Student: What is the target, and where does the binder sit?

Tutor: It is the phenolic acid decarboxylase PadC. The site combines a helical patch, which carries both greasy and charged side chains, with neighbouring loops and strands. Nothing here is measured in a lab: the structures and the verdicts on them are all computed.

Student: Here is the target sequence: MENFIGSHMIYTYENGWEYEIYIKNDHTIDYRIHSGMVAGRWVRDQEVNIVKLTEGVYKVSWTEPTGTDVSLNFMPNEKRMHGIIFFPKWVHEHPEITVCYQNDHIDLMKESREKYETYPKYVVPEFAEITFLKNEGVDNEEVISKAPYEGMTDDIRAGRL

And this is the starting design, a 90-residue minibinder: GDEELKEMLEEVEELLDELKELIKERKENGGDKDSEESKKIKEKMKEVIRKLQSVLMKIALDYDDKKEIVKGALFLLQFVNKLYKQLNAQ

Predicted starting complex, target first:
């Protein structure tokens, strides 16, 4: 796990979705979504499971308050990752509802998960290229501290953030 | 039913009116973005937007069979989400 914990990454899926993730510690991530079905969503303190599968391959998996399941495999030395996302039916049908700072609406997301249809899930398996990688240290609350804006990923890559 | 939707739509209208007044107040105070008054208005705006987000989300989920209502709620949700992102980018 050396050098993986503290990783700040931007990656683009083959379907055009651009995501930003910060591996804050060995059990927590922050993330921001810059494009795709739920572009504009950002989340802090998402609890995760992190496993080193073999040298240079790390698996990060979690369930969101909405019931969306995510499993990601990162290969930072190859600048590649593969992710699979299982969206509940209600999220897939109304993705705009989850486009927020999710931490403001946790109770509503959990209530919605219990009230609306989960199945069938919409499943998205995709490779992505890691286009930014920097270790920002452990438990750095300044890495993902505000909502995404147009041009933010350019600012991050340029060191302006 | 219709009574619950009416109450939610009235809440949205009241929150939008409050937000409009806060935007106006912020513009009138706009010479000093870092003043205590400006920061206080910004935080009040964020609070109102969070309430709008919650009600608009509920409308879109609960009244999915009323397509024009849902379309309007999602349009407003996109608008307040954009404003919220702008406030948090500062």

What happens with lysine in place of both Asp62 and Gln78 in the binder?

Tutor: That step comes out behind in the prediction. Asp62, on the binder's second helix, forms a salt bridge with the target's Lys115 and a hydrogen bond to its Tyr116. Gln78, on the third helix, only grazes the target's Glu96. The variant has no reliable placement. Repulsion from Lys115 is a plausible cause, but the two mutations can't be separated.

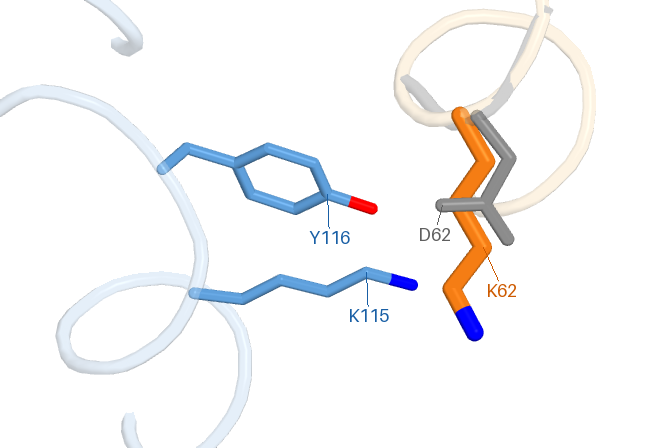
Lysine (orange) in place of Asp62 (gray), laid onto the earlier pose beside the target's Lys115 and Tyr116 (blue). In every panel, a dashed line is a polar contact in that particular model; only those that persist from model to model count as bonds in the text.

Student: What about isoleucine in place of Met57, with glutamate in place of Lys85?

Tutor: The pair comes out about level. Met57, on the second helix, lies against the target's Ile97, Cys100, His105, Leu108 and Met109, while the shorter isoleucine reaches just Ile97 and Leu108. On the third helix, position 85 touches the target's Ala147 with either charge. Both mutations could be neutral, or they could cancel.

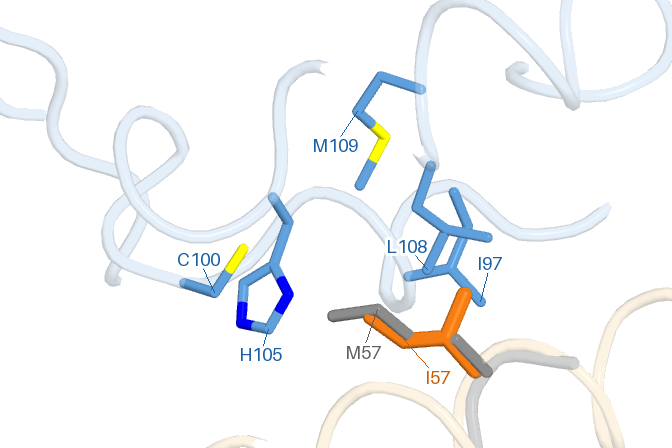
Isoleucine in place of Met57, with the target's Ile97, Cys100, His105, Leu108 and Met109.

Student: And asparagine in place of Asp62?

Tutor: It falls behind in the prediction. The salt bridge and the bond to the target's Tyr116 give way to a backbone hydrogen bond with its Lys115. The binder's Leu61 gains contacts, but its Arg50, Gln53 and Met57 lose their hold on the target's Asp104, His105 and Ile97, respectively. Since the shape hardly changes, the charge probably matters.

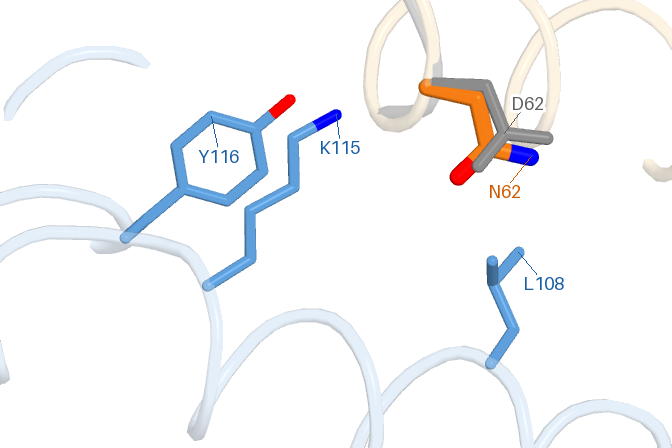
Asparagine in place of Asp62, with the old binder laid onto the new pose near the target's Leu108, Lys115 and Tyr116.

Student: How does isoleucine in place of Leu61 fare?

Tutor: The prediction puts it behind. Leu61, on the second helix, nestles against the target's Trp90, Ile97 and Tyr116, and with isoleucine the docking becomes uncertain. Isoleucine is just as greasy but branches nearer the backbone, which may fit this patch less well.

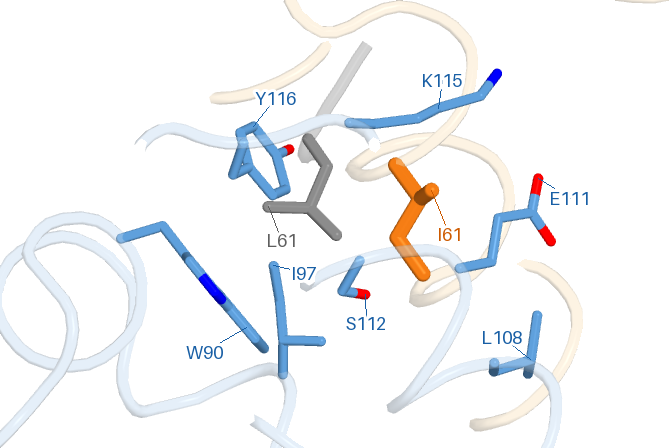
Isoleucine in place of Leu61, with target residues including Trp90, Ile97 and Tyr116.

Student: Suppose we have tyrosine in place of Arg50 and alanine in place of Gln53?

Tutor: That comes out far behind. On the binder's second helix, Arg50 rests against the target's Asp104, and Gln53 donates or accepts a hydrogen bond at its His105. No dependable pose remains. Removing a positive charge near an acid could hurt, as could losing the hydrogen bond.

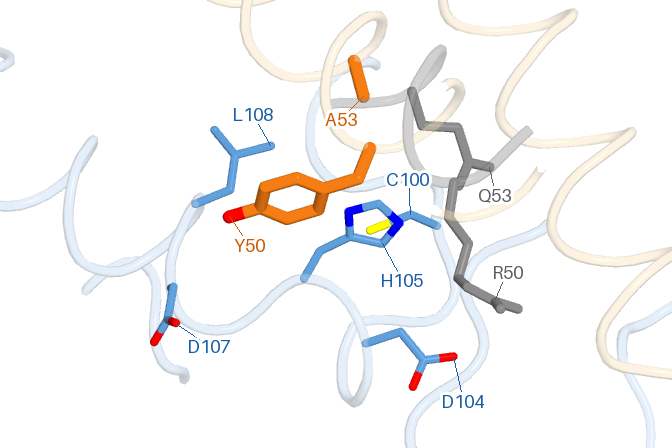
Tyrosine in place of Arg50 and alanine in place of Gln53, near the target's Asp104, His105 and Leu108.

Student: What of asparagine in place of Arg50, with arginine in place of Lys58?

Tutor: This step ends up behind. Asn50 hydrogen-bonds to the target's His105 instead of touching its Asp104. Lys58, also on the second helix, leans on the target's Leu108, which arginine only brushes. The binder's third helix trades contacts too, with Tyr84 losing its bond to the target's Asp104. Either mutation could be responsible.

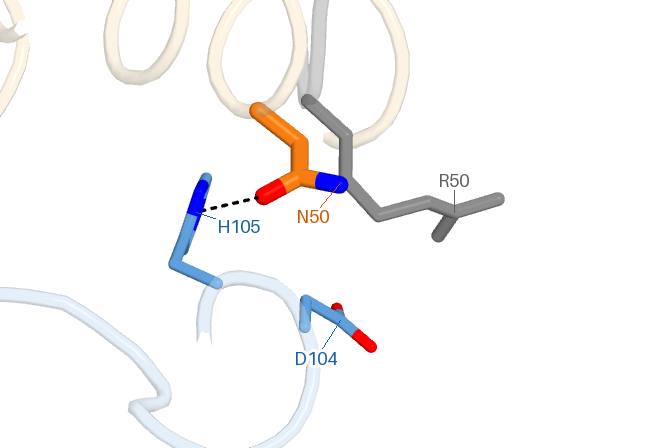
Asparagine in place of Arg50, beside the target's Asp104 and His105.

Student: And glutamate in place of Asp62?

Tutor: It comes out behind in the prediction. The salt bridge to the target's Lys115 survives, and the binder's Gln78 settles against the target's Glu96, but the hydrogen bond to Tyr116 goes. Charge alone seems insufficient: aspartate's shorter reach may let it serve both partners.

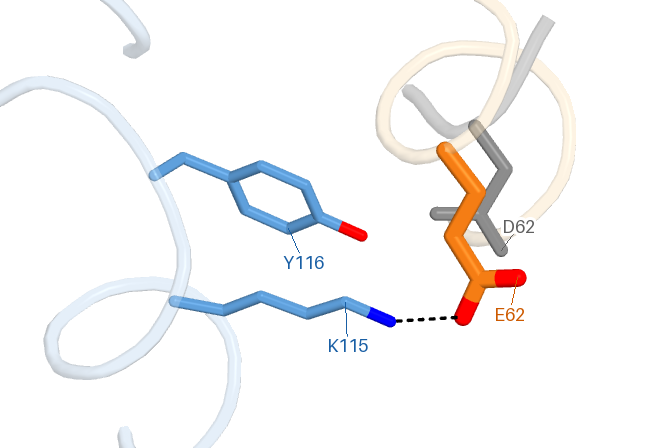
Glutamate in place of Asp62, with the target's Lys115 and Tyr116.

Student: How about phenylalanine in place of Arg50?

Tutor: That lands far behind, and the binder can't be placed with confidence. Here the mutation stands alone, so the loss belongs to position 50. An uncharged ring is probably a poor neighbour for the target's Asp104, which fits the earlier tyrosine result.

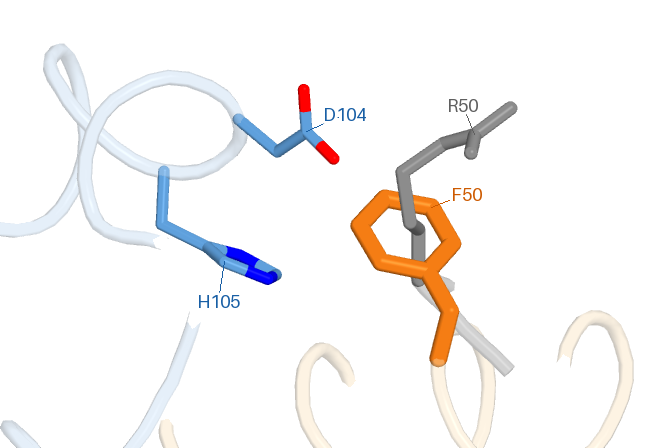
Phenylalanine in place of Arg50, near the target's Asp104 and His105.

Student: What does serine in place of Leu61 do?

Tutor: It leaves the design far behind in the prediction, with no trustworthy pose. Small, polar serine presumably can't cover the target's Trp90, Ile97 and Tyr116. The loss is larger than with isoleucine, suggesting that greasy bulk matters as well as shape.

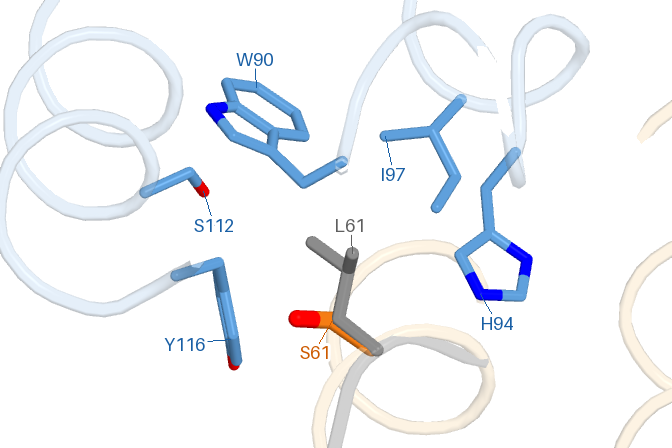
Serine in place of Leu61, laid onto the earlier pose near the target's Trp90, Ile97 and Tyr116.

Student: And glutamine in place of Arg50, with histidine in place of Lys58?

Tutor: Together they come out far behind. The old contacts are with the target's Asp104 and Leu108, and the variant's placement is too uncertain to read new ones. Both positions give up a long, positive side chain, so the blame can't be divided.

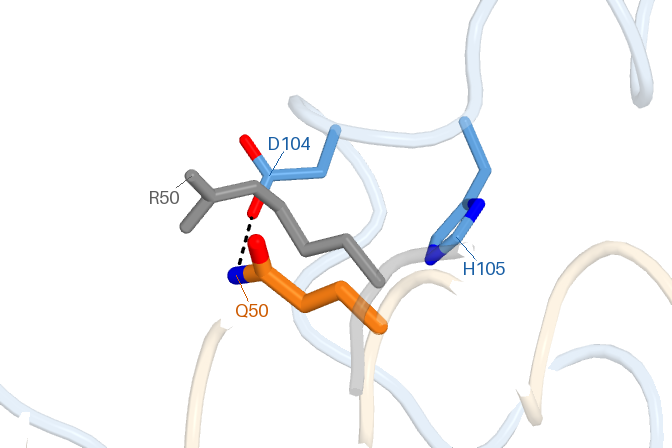
Glutamine in place of Arg50, beside the target's Asp104 and His105.

Student: What about isoleucine in place of Leu61, with glutamate in place of Leu77?

Tutor: The prediction has that far behind, without a convincing pose. Leu77, on the binder's third helix, lightly touches the target's Glu96 and Ile97. Isoleucine alone costs less, so glutamate seems to add harm, perhaps by putting an acid beside another acid and a greasy side chain.

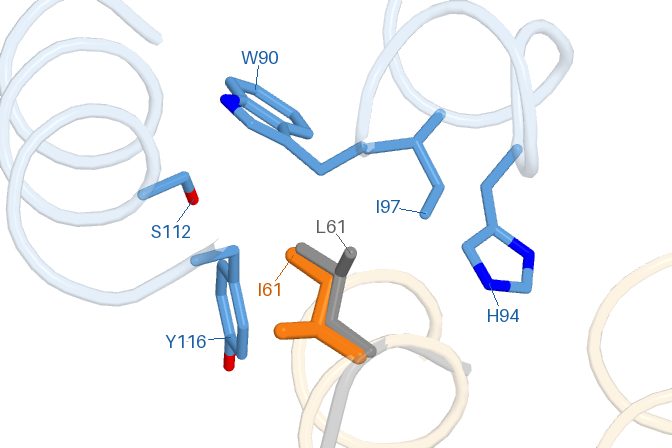
Isoleucine in place of Leu61, laid onto the earlier pose by the target's Trp90, Ile97 and Tyr116.

Student: How do arginine in place of Lys85 and alanine in place of Asn88 fare?

Tutor: They come out far ahead in the prediction, and this design becomes the running best. Lys85 touches the target's Ala147, while arginine also reaches its Gly40 and Pro148. Asn88, near the binder's end, just skims the target's Lys146 and Ala147, whereas Ala88 forms a backbone-to-backbone hydrogen bond with Ala147. Longer reach and a smaller neighbour may seat the helix against this loop, though the credit belongs to the pair.

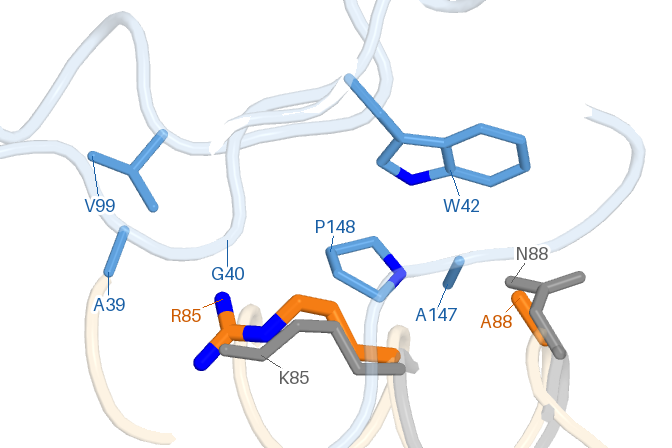
Arginine in place of Lys85 and alanine in place of Asn88, with target residues including Gly40, Ala147 and Pro148.

Student: On that running best, what about isoleucine in place of Met57?

Tutor: It comes out ahead and is carried forward. Isoleucine again keeps only the target's Ile97 and Leu108, and the pose shifts. The binder's Lys58 gains a salt bridge to the target's Glu111, and its Ala60 a backbone hydrogen bond to the target's Tyr116. The binder's Leu61 leaves the target's Trp90 and Ile97 and picks up Glu111, while its Gln53 packs less against His105. The benefit may lie in this reseating. The earlier level result involved a different background and a second mutation.

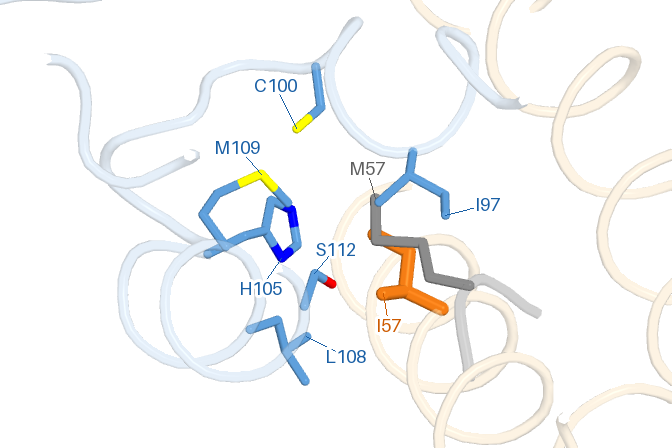
Isoleucine in place of Met57, with target residues including Ile97, Leu108 and Ser112.

Student: And lysine in place of Arg50?

Tutor: It comes out about even, so arginine stays. Lysine rests against the target's Asp104 just as arginine does, and the binder's Arg85 adds a contact with the target's Ala39. Either long, positive side chain appears to suit position 50.

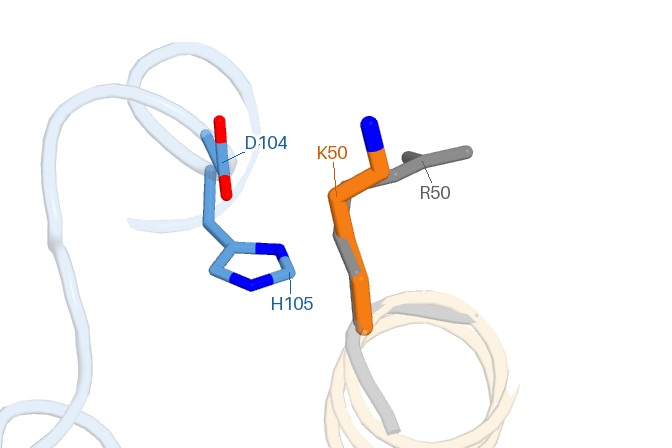
Lysine in place of Arg50, with the target's Asp104 and His105.

Student: What about glutamate in place of Arg85, with valine in place of Ala88?

Tutor: That drops far behind in the prediction. In the running best, Arg85 hydrogen-bonds to the backbone of the target's His34 and Pro148 and touches its Gly40, while Ala88 sits against its Ala147 and Tyr149. Glutamate hardly reaches Ala147, and valine makes no lasting contact. The pose shifts, restoring some starting contacts but losing those just gained by the second helix. Glutamate can't donate hydrogen bonds as arginine does, and valine may crowd the loop, but neither is tested alone.

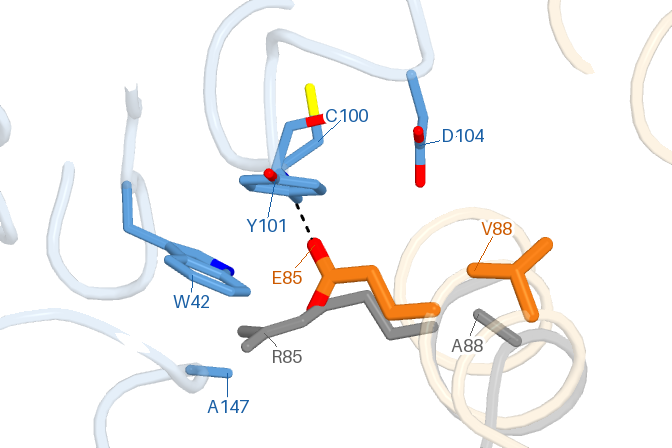
Glutamate in place of Arg85 and valine in place of Ala88, with the old binder laid onto the new pose near the target's Trp42, Tyr101 and Ala147.

Student: And phenylalanine in place of Val70?

Tutor: It comes out behind. Val70, on the third helix, has no steady contact, while the ring reaches the target's His94 and Tyr116. Despite small gains elsewhere, the binder's Tyr84 loses the target's Cys100 and Tyr101, and its Ala88 loses Tyr149. Bulk at one end of the helix may lever the other end away.

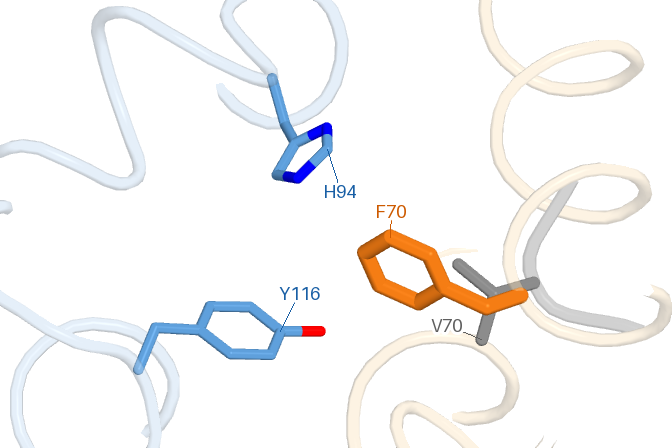
Phenylalanine in place of Val70, against the target's His94 and Tyr116.

Student: Which design is best overall?

Tutor: The one with isoleucine in place of Met57, arginine in place of Lys85 and alanine in place of Asn88. It comes out far ahead of the start, with a confidently predicted interface.

Its sequence is: GDEELKEMLEEVEELLDELKELIKERKENGGDKDSEESKKIKEKMKEVIRKLQSVLIKIALDYDDKKEIVKGALFLLQFVNKLYRQLAAQ

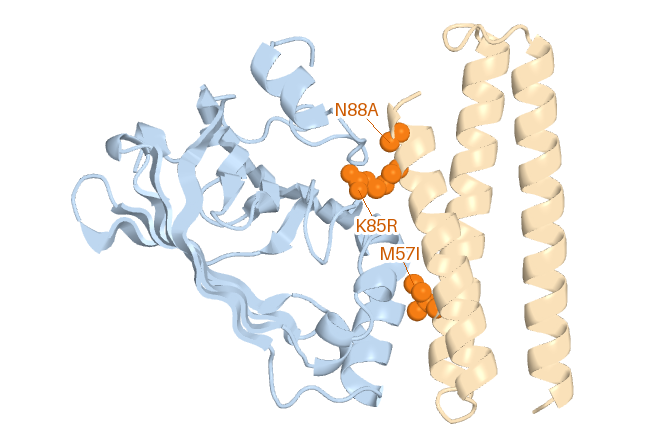
The whole final complex, with the target pale blue, the binder pale orange and the side chains that differ from the start as orange spheres.

Student: So what does this target want from a binder?

Tutor: On the binder's second helix, the predictions favor arginine or lysine at 50, facing the target's Asp104, and isoleucine at 57, against its Ile97 and Leu108. Leucine at 61 and aspartate at 62 beat every replacement tried, though only in the starting arrangement. In the final pose, Asp62 lies near the like-charged Glu111 of the target. The binder's Gln53 and Lys58 supply polar links to the target's His105 and Glu111, but neither is tested alone.

On the third helix, they favor arginine at 85 paired with small alanine at 88, against the target's loop from Ala147 to Tyr149. The binder's Leu74, Leu77, Asn81 and Tyr84 cover the surface from the target's His94 to Tyr101.

They disfavor aromatic rings at 50 and 70, serine or isoleucine at 61, glutamate at 85 together with valine at 88, and probably an acid at 77. A new contact at one position appears worthwhile only if both helices stay well seated.